# Exploring a nanobody interface with a nuclear transport factor 2 family protein

The surface covered by our nanobody was a patchwork of strands and loops, with hydrophobic side chains lying among acidic and basic ones. It belonged to a nuclear transport factor 2 family protein from *Burkholderia cenocepacia*. All structures here were computed, so every effect on binding is a prediction rather than a measurement.

The target sequence: MDVGVMDKIEIHELCARSYLSVDHGDAWGFARKFTEDGVFIFQQKEYAGPEEICKFLEKYVVYERGYDDRHLITNHIVEPHLVGARSRFHVAKVNSSGDYTNIMVASAECLIRKNHDGWYFVRFKLI

The starting nanobody: EVQLVESGGGLVQAGGSLRLSCVASGIDIKNKFMAWYRQPPGNERDWVATILPEKTFYADSVKGRFTVSRDNAKNTLYLQMNSLEPEDTATYYCWDARRDIWGQGTLVTVSS

Residues are numbered sequentially along each chain, without an antibody numbering scheme. At the start, the binder's CDR1 and CDR2 loops lay against target Glu36, Asp37, Val39 and Ala48. CDR3 reached target Glu46, His81, Val83, Leu111, Val122 and Arg123, and the framework made contacts too. A script chose the changes, always applying them to the running best.

## Phenylalanine 33 to isoleucine, phenylalanine 57 to leucine, arginine 98 to valine

Binder Phe33 rested on target Val39, and Phe57 on Glu36 and Asp37. Arg98 formed a salt bridge with target Glu46 and a backbone hydrogen bond to Arg123. With all three replaced, the nanobody was far less likely to bind, by the model, and the starting design stayed. No reliable placement emerged. Valine cannot form that salt bridge, but the trial could not separate this loss from the others.

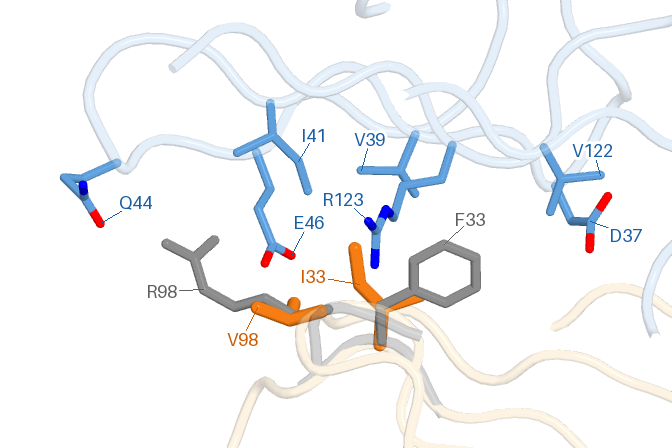
Arginine 98 to valine and phenylalanine 33 to isoleucine are laid onto the earlier pose near target Val39, Glu46 and Arg123, with old side chains gray, new ones orange and target residues blue. The close-ups each come from a single predicted structure, whose polar contacts are dashed; a bond that most other predictions lack is treated as absent in the text.

## Phenylalanine 33 to histidine, leucine 52 to phenylalanine, lysine 55 to arginine

Binder Phe33 and Leu52 both touched target Val39, with Leu52 also on Ala48, while Lys55 only grazed target Ala48 and Glu52. The modelled interface improved, and this became the running best.

His33 kept Val39, and Phe52 extended its packing to Asp37. Arg55 hydrogen-bonded to the Ala48 backbone and formed a salt bridge with target Glu52. A broader ring and a longer-reaching charge may both have helped, though neither was isolated here.

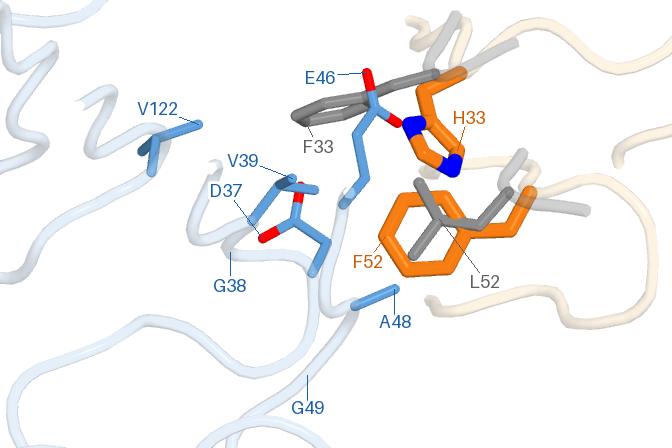
Leucine 52 to phenylalanine and phenylalanine 33 to histidine are shown with target Asp37, Val39 and Ala48.

## Aspartate 100 to lysine

In CDR3, binder Asp100 hydrogen-bonded to target His81. Lysine was predicted to destabilize the complex severely and was dropped. The model found no dependable arrangement, perhaps because a short hydrogen-bond acceptor had given way to a long, positive chain.

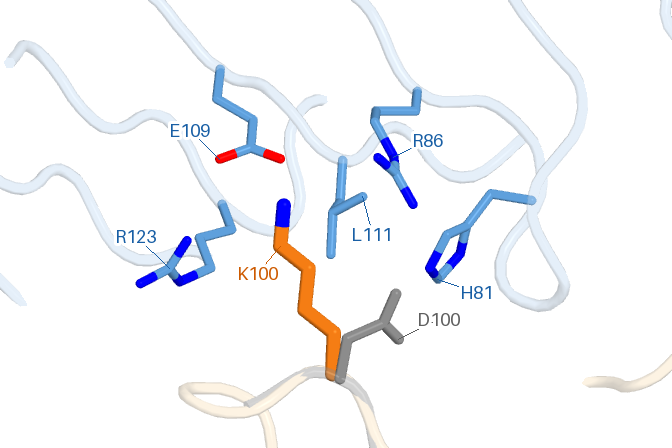
Aspartate 100 to lysine is laid onto the earlier pose near target His81 and Arg86.

## Phenylalanine 57 to histidine

Binder Phe57, in CDR2, lay against target Glu36 and Asp37. Predicted binding was weaker with histidine, so phenylalanine stayed. The new ring touched the same residues, leaving the loss unexplained by contacts.

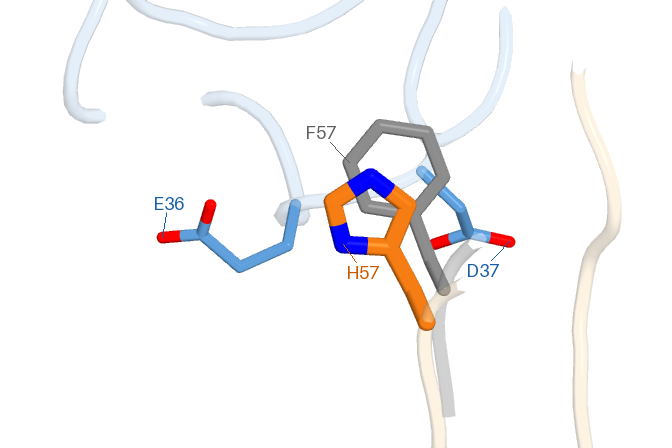
Phenylalanine 57 to histidine is shown beside target Glu36 and Asp37.

## Lysine 32 to serine

Binder Lys32, in CDR1, had no lasting contact with the target. Serine made predicted binding much stronger and joined the running best. It had no steady partner either, so the contacts offered no explanation. An indirect effect on loop shape or overall charge was possible.

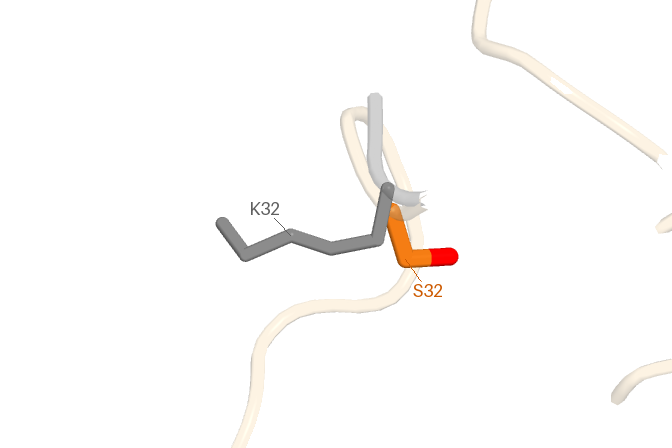
Lysine 32 to serine is shown, with no target residue close enough to draw.

## Arginine 98 to lysine

Binder Arg98 held its salt bridge to target Glu46. With lysine, the modelled interface deteriorated, and arginine was kept. Lys98 leaned on target Arg123 and made no bridge. Positive charge alone was apparently insufficient: arginine's longer reach and broad guanidinium group probably suited the glutamate better.

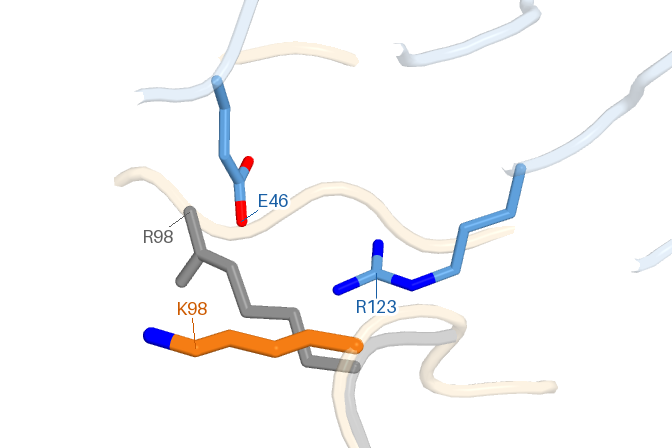
Arginine 98 to lysine is shown with target Glu46 and Arg123.

## Phenylalanine 52 to leucine, phenylalanine 57 to tryptophan, arginine 98 to lysine

Binder Phe52 covered target Val39 and Ala48, Phe57 met Glu36 and Asp37, and Arg98 paired with Glu46. This combination was much less likely to bind, by the model, and was discarded.

Trp57 kept its neighbours and added a hydrogen bond to the Glu36 backbone. However, Leu52 only brushed Ala48, and Lys98 scarcely reached Arg123. Lost packing and the missing salt bridge plausibly outweighed the new bond.

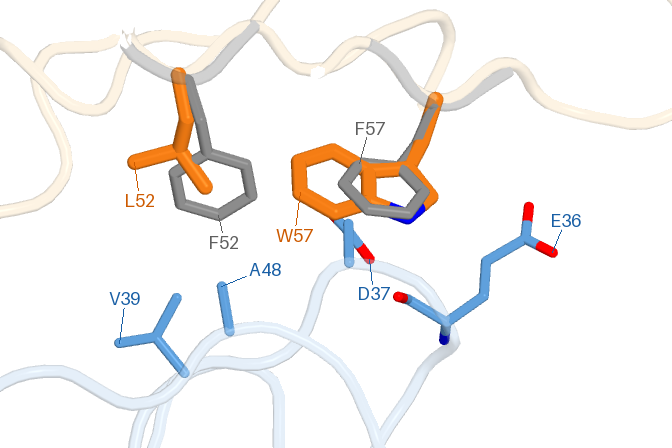
Phenylalanine 57 to tryptophan and phenylalanine 52 to leucine are shown with target Glu36, Asp37, Val39 and Ala48.

## Phenylalanine 57 to valine

The ring of binder Phe57 still spanned target Glu36 and Asp37. Valine was predicted to stabilize the complex and was carried forward. It touched only Asp37, so added contact was not the reason. A compact side chain may have crowded these acidic residues less than either phenylalanine or histidine.

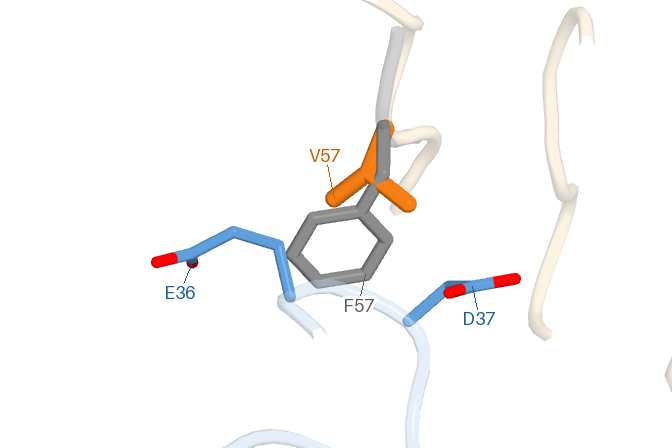
Phenylalanine 57 to valine is shown beside target Glu36 and Asp37.

## Valine 57 to tyrosine, tryptophan 95 to arginine, aspartate 100 to asparagine

Binder Val57 touched target Asp37, Trp95 covered Val83, Leu111 and Val122, and Asp100 bonded to His81. The modelled interface deteriorated sharply, and the running best stood. No trustworthy complex emerged. Putting arginine's charge against a hydrophobic patch was one likely cost, though any of the changes could have contributed.

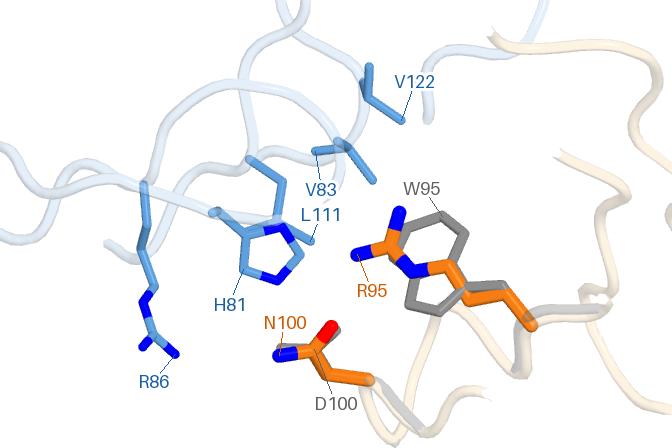
Tryptophan 95 to arginine and aspartate 100 to asparagine are laid onto the earlier pose near target His81, Val83, Leu111 and Val122.

## Threonine 50 to asparagine

Binder Thr50, in CDR2, sat against target Asp37 and hydrogen-bonded to it. Predicted binding was far weaker with asparagine, which was rejected. The nanobody had no convincing placement. Asparagine can also donate hydrogen bonds, so the position and shape of threonine's donor probably mattered.

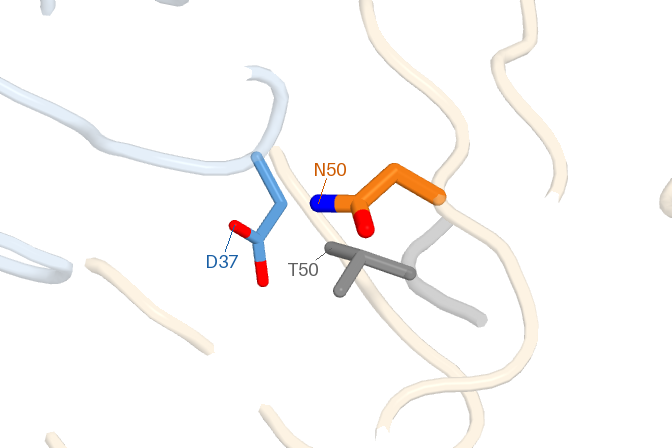
Threonine 50 to asparagine is shown with target Asp37.

## Threonine 50 to tyrosine

The same binder threonine, bonded to target Asp37, was exchanged for an aromatic residue. Tyrosine was predicted to destabilize the complex greatly, and Thr50 stayed. The model could not settle on a position. Tyrosine retains a hydroxyl, but its ring presumably carried that group too far out.

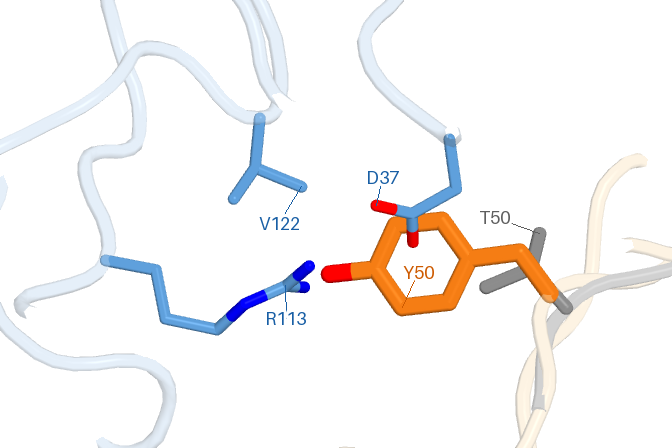
Threonine 50 to tyrosine is laid onto the earlier pose near target Asp37, Arg113 and Val122.

## Arginine 55 to phenylalanine

Binder Arg55, in CDR2, now hydrogen-bonded to the backbone of target Ala48, without its earlier salt bridge. Predicted binding was about the same with phenylalanine, and arginine remained. The ring lay on Ala48, suggesting that either packing replaced the bond or neither counted for much.

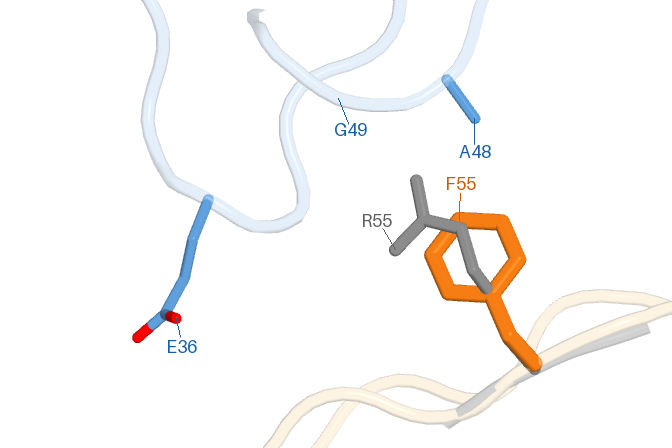
Arginine 55 to phenylalanine is shown near target Ala48 and Gly49.

## Histidine 33 to glutamine, valine 57 to threonine, aspartate 100 to phenylalanine

Binder His33 touched target Val39 and by now hydrogen-bonded to Arg123. Val57 met Asp37, and Asp100 held His81. By the model, the variant was far less likely to bind, and it was set aside.

The nanobody adopted a different pose. Gln33 bonded to the backbone of target Gly25 and touched Glu58, while Thr57 bonded to the His24 backbone. Phe100 lay against target Trp28, Pro50, Glu51 and Cys54. These new contacts apparently could not make up for the original ones.

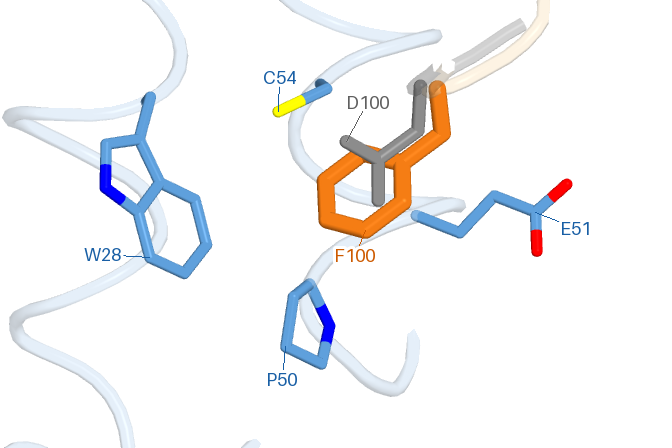
Aspartate 100 to phenylalanine is shown with the old binder laid onto the new pose, near target Trp28, Pro50, Glu51 and Cys54.

## Threonine 50 to histidine

Binder Thr50 still offered its hydroxyl to target Asp37. Histidine made the modelled interface deteriorate badly and was not kept. No reliable docking resulted. Like asparagine and tyrosine, it was a larger donor, consistent with a spot that had little room to spare.

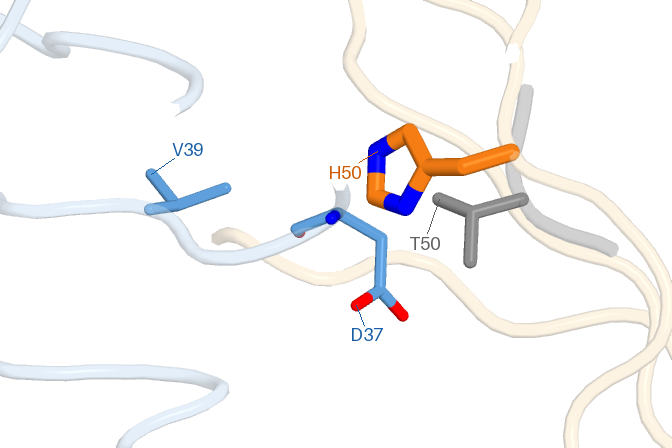
Threonine 50 to histidine is shown with target Asp37 and Val39.

## Threonine 50 to leucine, phenylalanine 52 to tryptophan, alanine 97 to tyrosine

Binder Thr50 bonded to target Asp37, Phe52 covered Asp37, Val39 and Ala48, and Ala97 just reached Arg123. Predicted binding became far weaker, leaving the running best in place. The model gave no credible arrangement. Every change added bulk, and leucine also removed the hydroxyl, but their shares could not be separated.

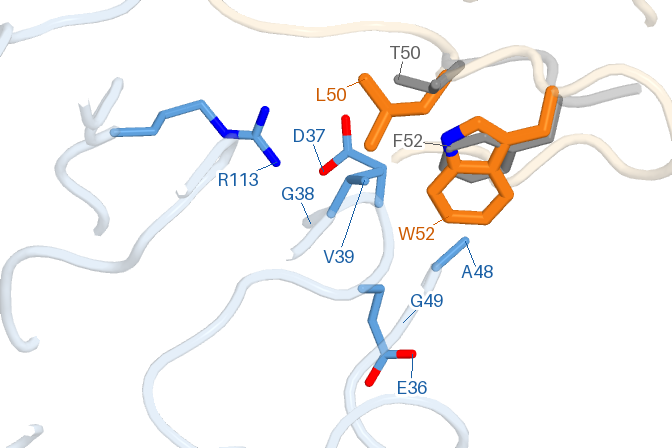
Phenylalanine 52 to tryptophan and threonine 50 to leucine are laid onto the earlier pose near target Asp37, Val39 and Ala48.

## Arginine 55 to serine

Binder Arg55 had its hydrogen bond to the target's Ala48 backbone. With serine, the modelled interface was essentially as good, and the running best was retained. Ser55 made no steady contact. Binder Val57 shifted from target Asp37 to Glu36, and binder Asp60 came near the like charge of Glu36. Together with the phenylalanine result, this suggested that the arginine's bond was dispensable.

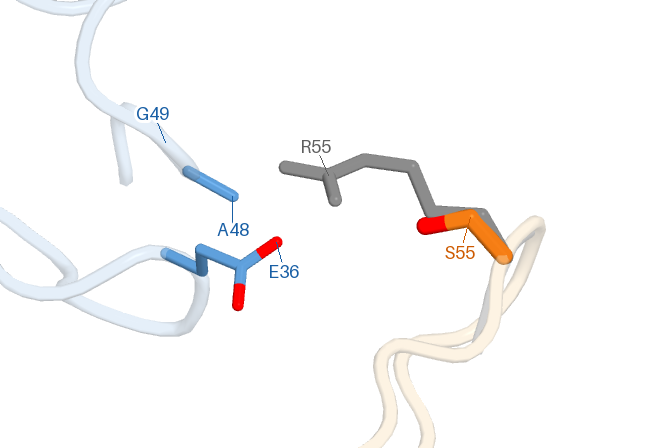
Arginine 55 to serine is shown near target Glu36, Ala48 and Gly49.

## Aspartate 100 to methionine

Binder Asp100 rested on target His81 and hydrogen-bonded to it. Methionine was predicted to destabilize the complex markedly and was dropped, with no dependable pose found. Since a neutral chain had now fared badly too, lysine's positive charge seemed an incomplete explanation. Loss of the short carboxylate fitted both results.

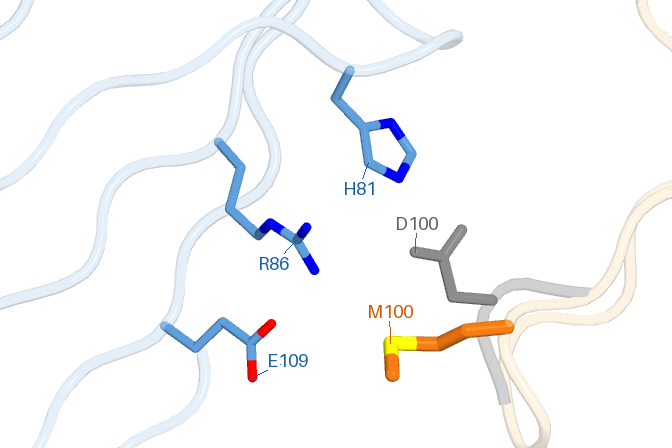
Aspartate 100 to methionine is laid onto the earlier pose near target His81 and Arg86.

## The resulting design

The overall best carried Ser32, His33, Phe52, Arg55 and Val57. Its predicted binding was much stronger than at the start, and the model placed it with confidence.

Its sequence: EVQLVESGGGLVQAGGSLRLSCVASGIDIKNSHMAWYRQPPGNERDWVATIFPERTVYADSVKGRFTVSRDNAKNTLYLQMNSLEPEDTATYYCWDARRDIWGQGTLVTVSS

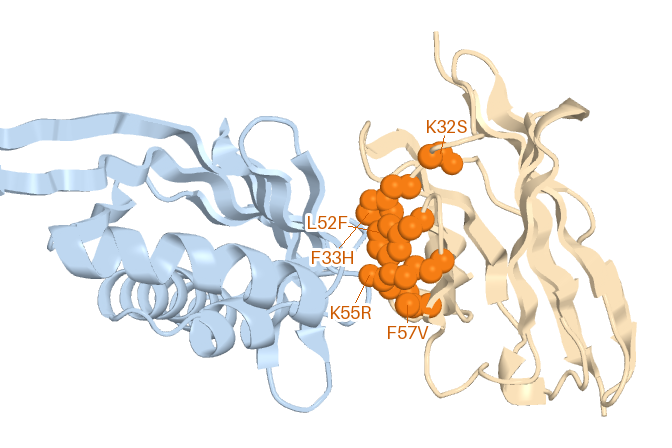
The whole final complex is shown with the target pale blue, the binder pale orange and side chains that differ from the start as orange spheres.

## What this target wants from a binder

The predictions favored three precise polar pairings: a small hydroxyl at binder Thr50 for target Asp37, arginine at binder 98 for target Glu46, and a short carboxylate at binder Asp100 for target His81. Even swapping arginine for lysine weakened predicted binding.

Around these, the favored design put binder Trp95 on target Val83, Leu111 and Val122, and binder His33 and Phe52 on target Val39, although none was varied alone. Untested framework residues completed the interface. Binder Trp47 and Tyr37 hydrogen-bonded to target Asp37 and Arg113, respectively, while binder Arg45 and Trp102 lay against target Leu82.

Elsewhere on the binder, the model preferred compact valine to the rings tried alone at 57, and serine to lysine at 32, despite no direct contact there. Position 55 tolerated charged, aromatic and small side chains. Above all, the predictions favored avoiding larger residues at 50, loss of the carboxylate at 100, and anything at 98 that gave up the salt bridge.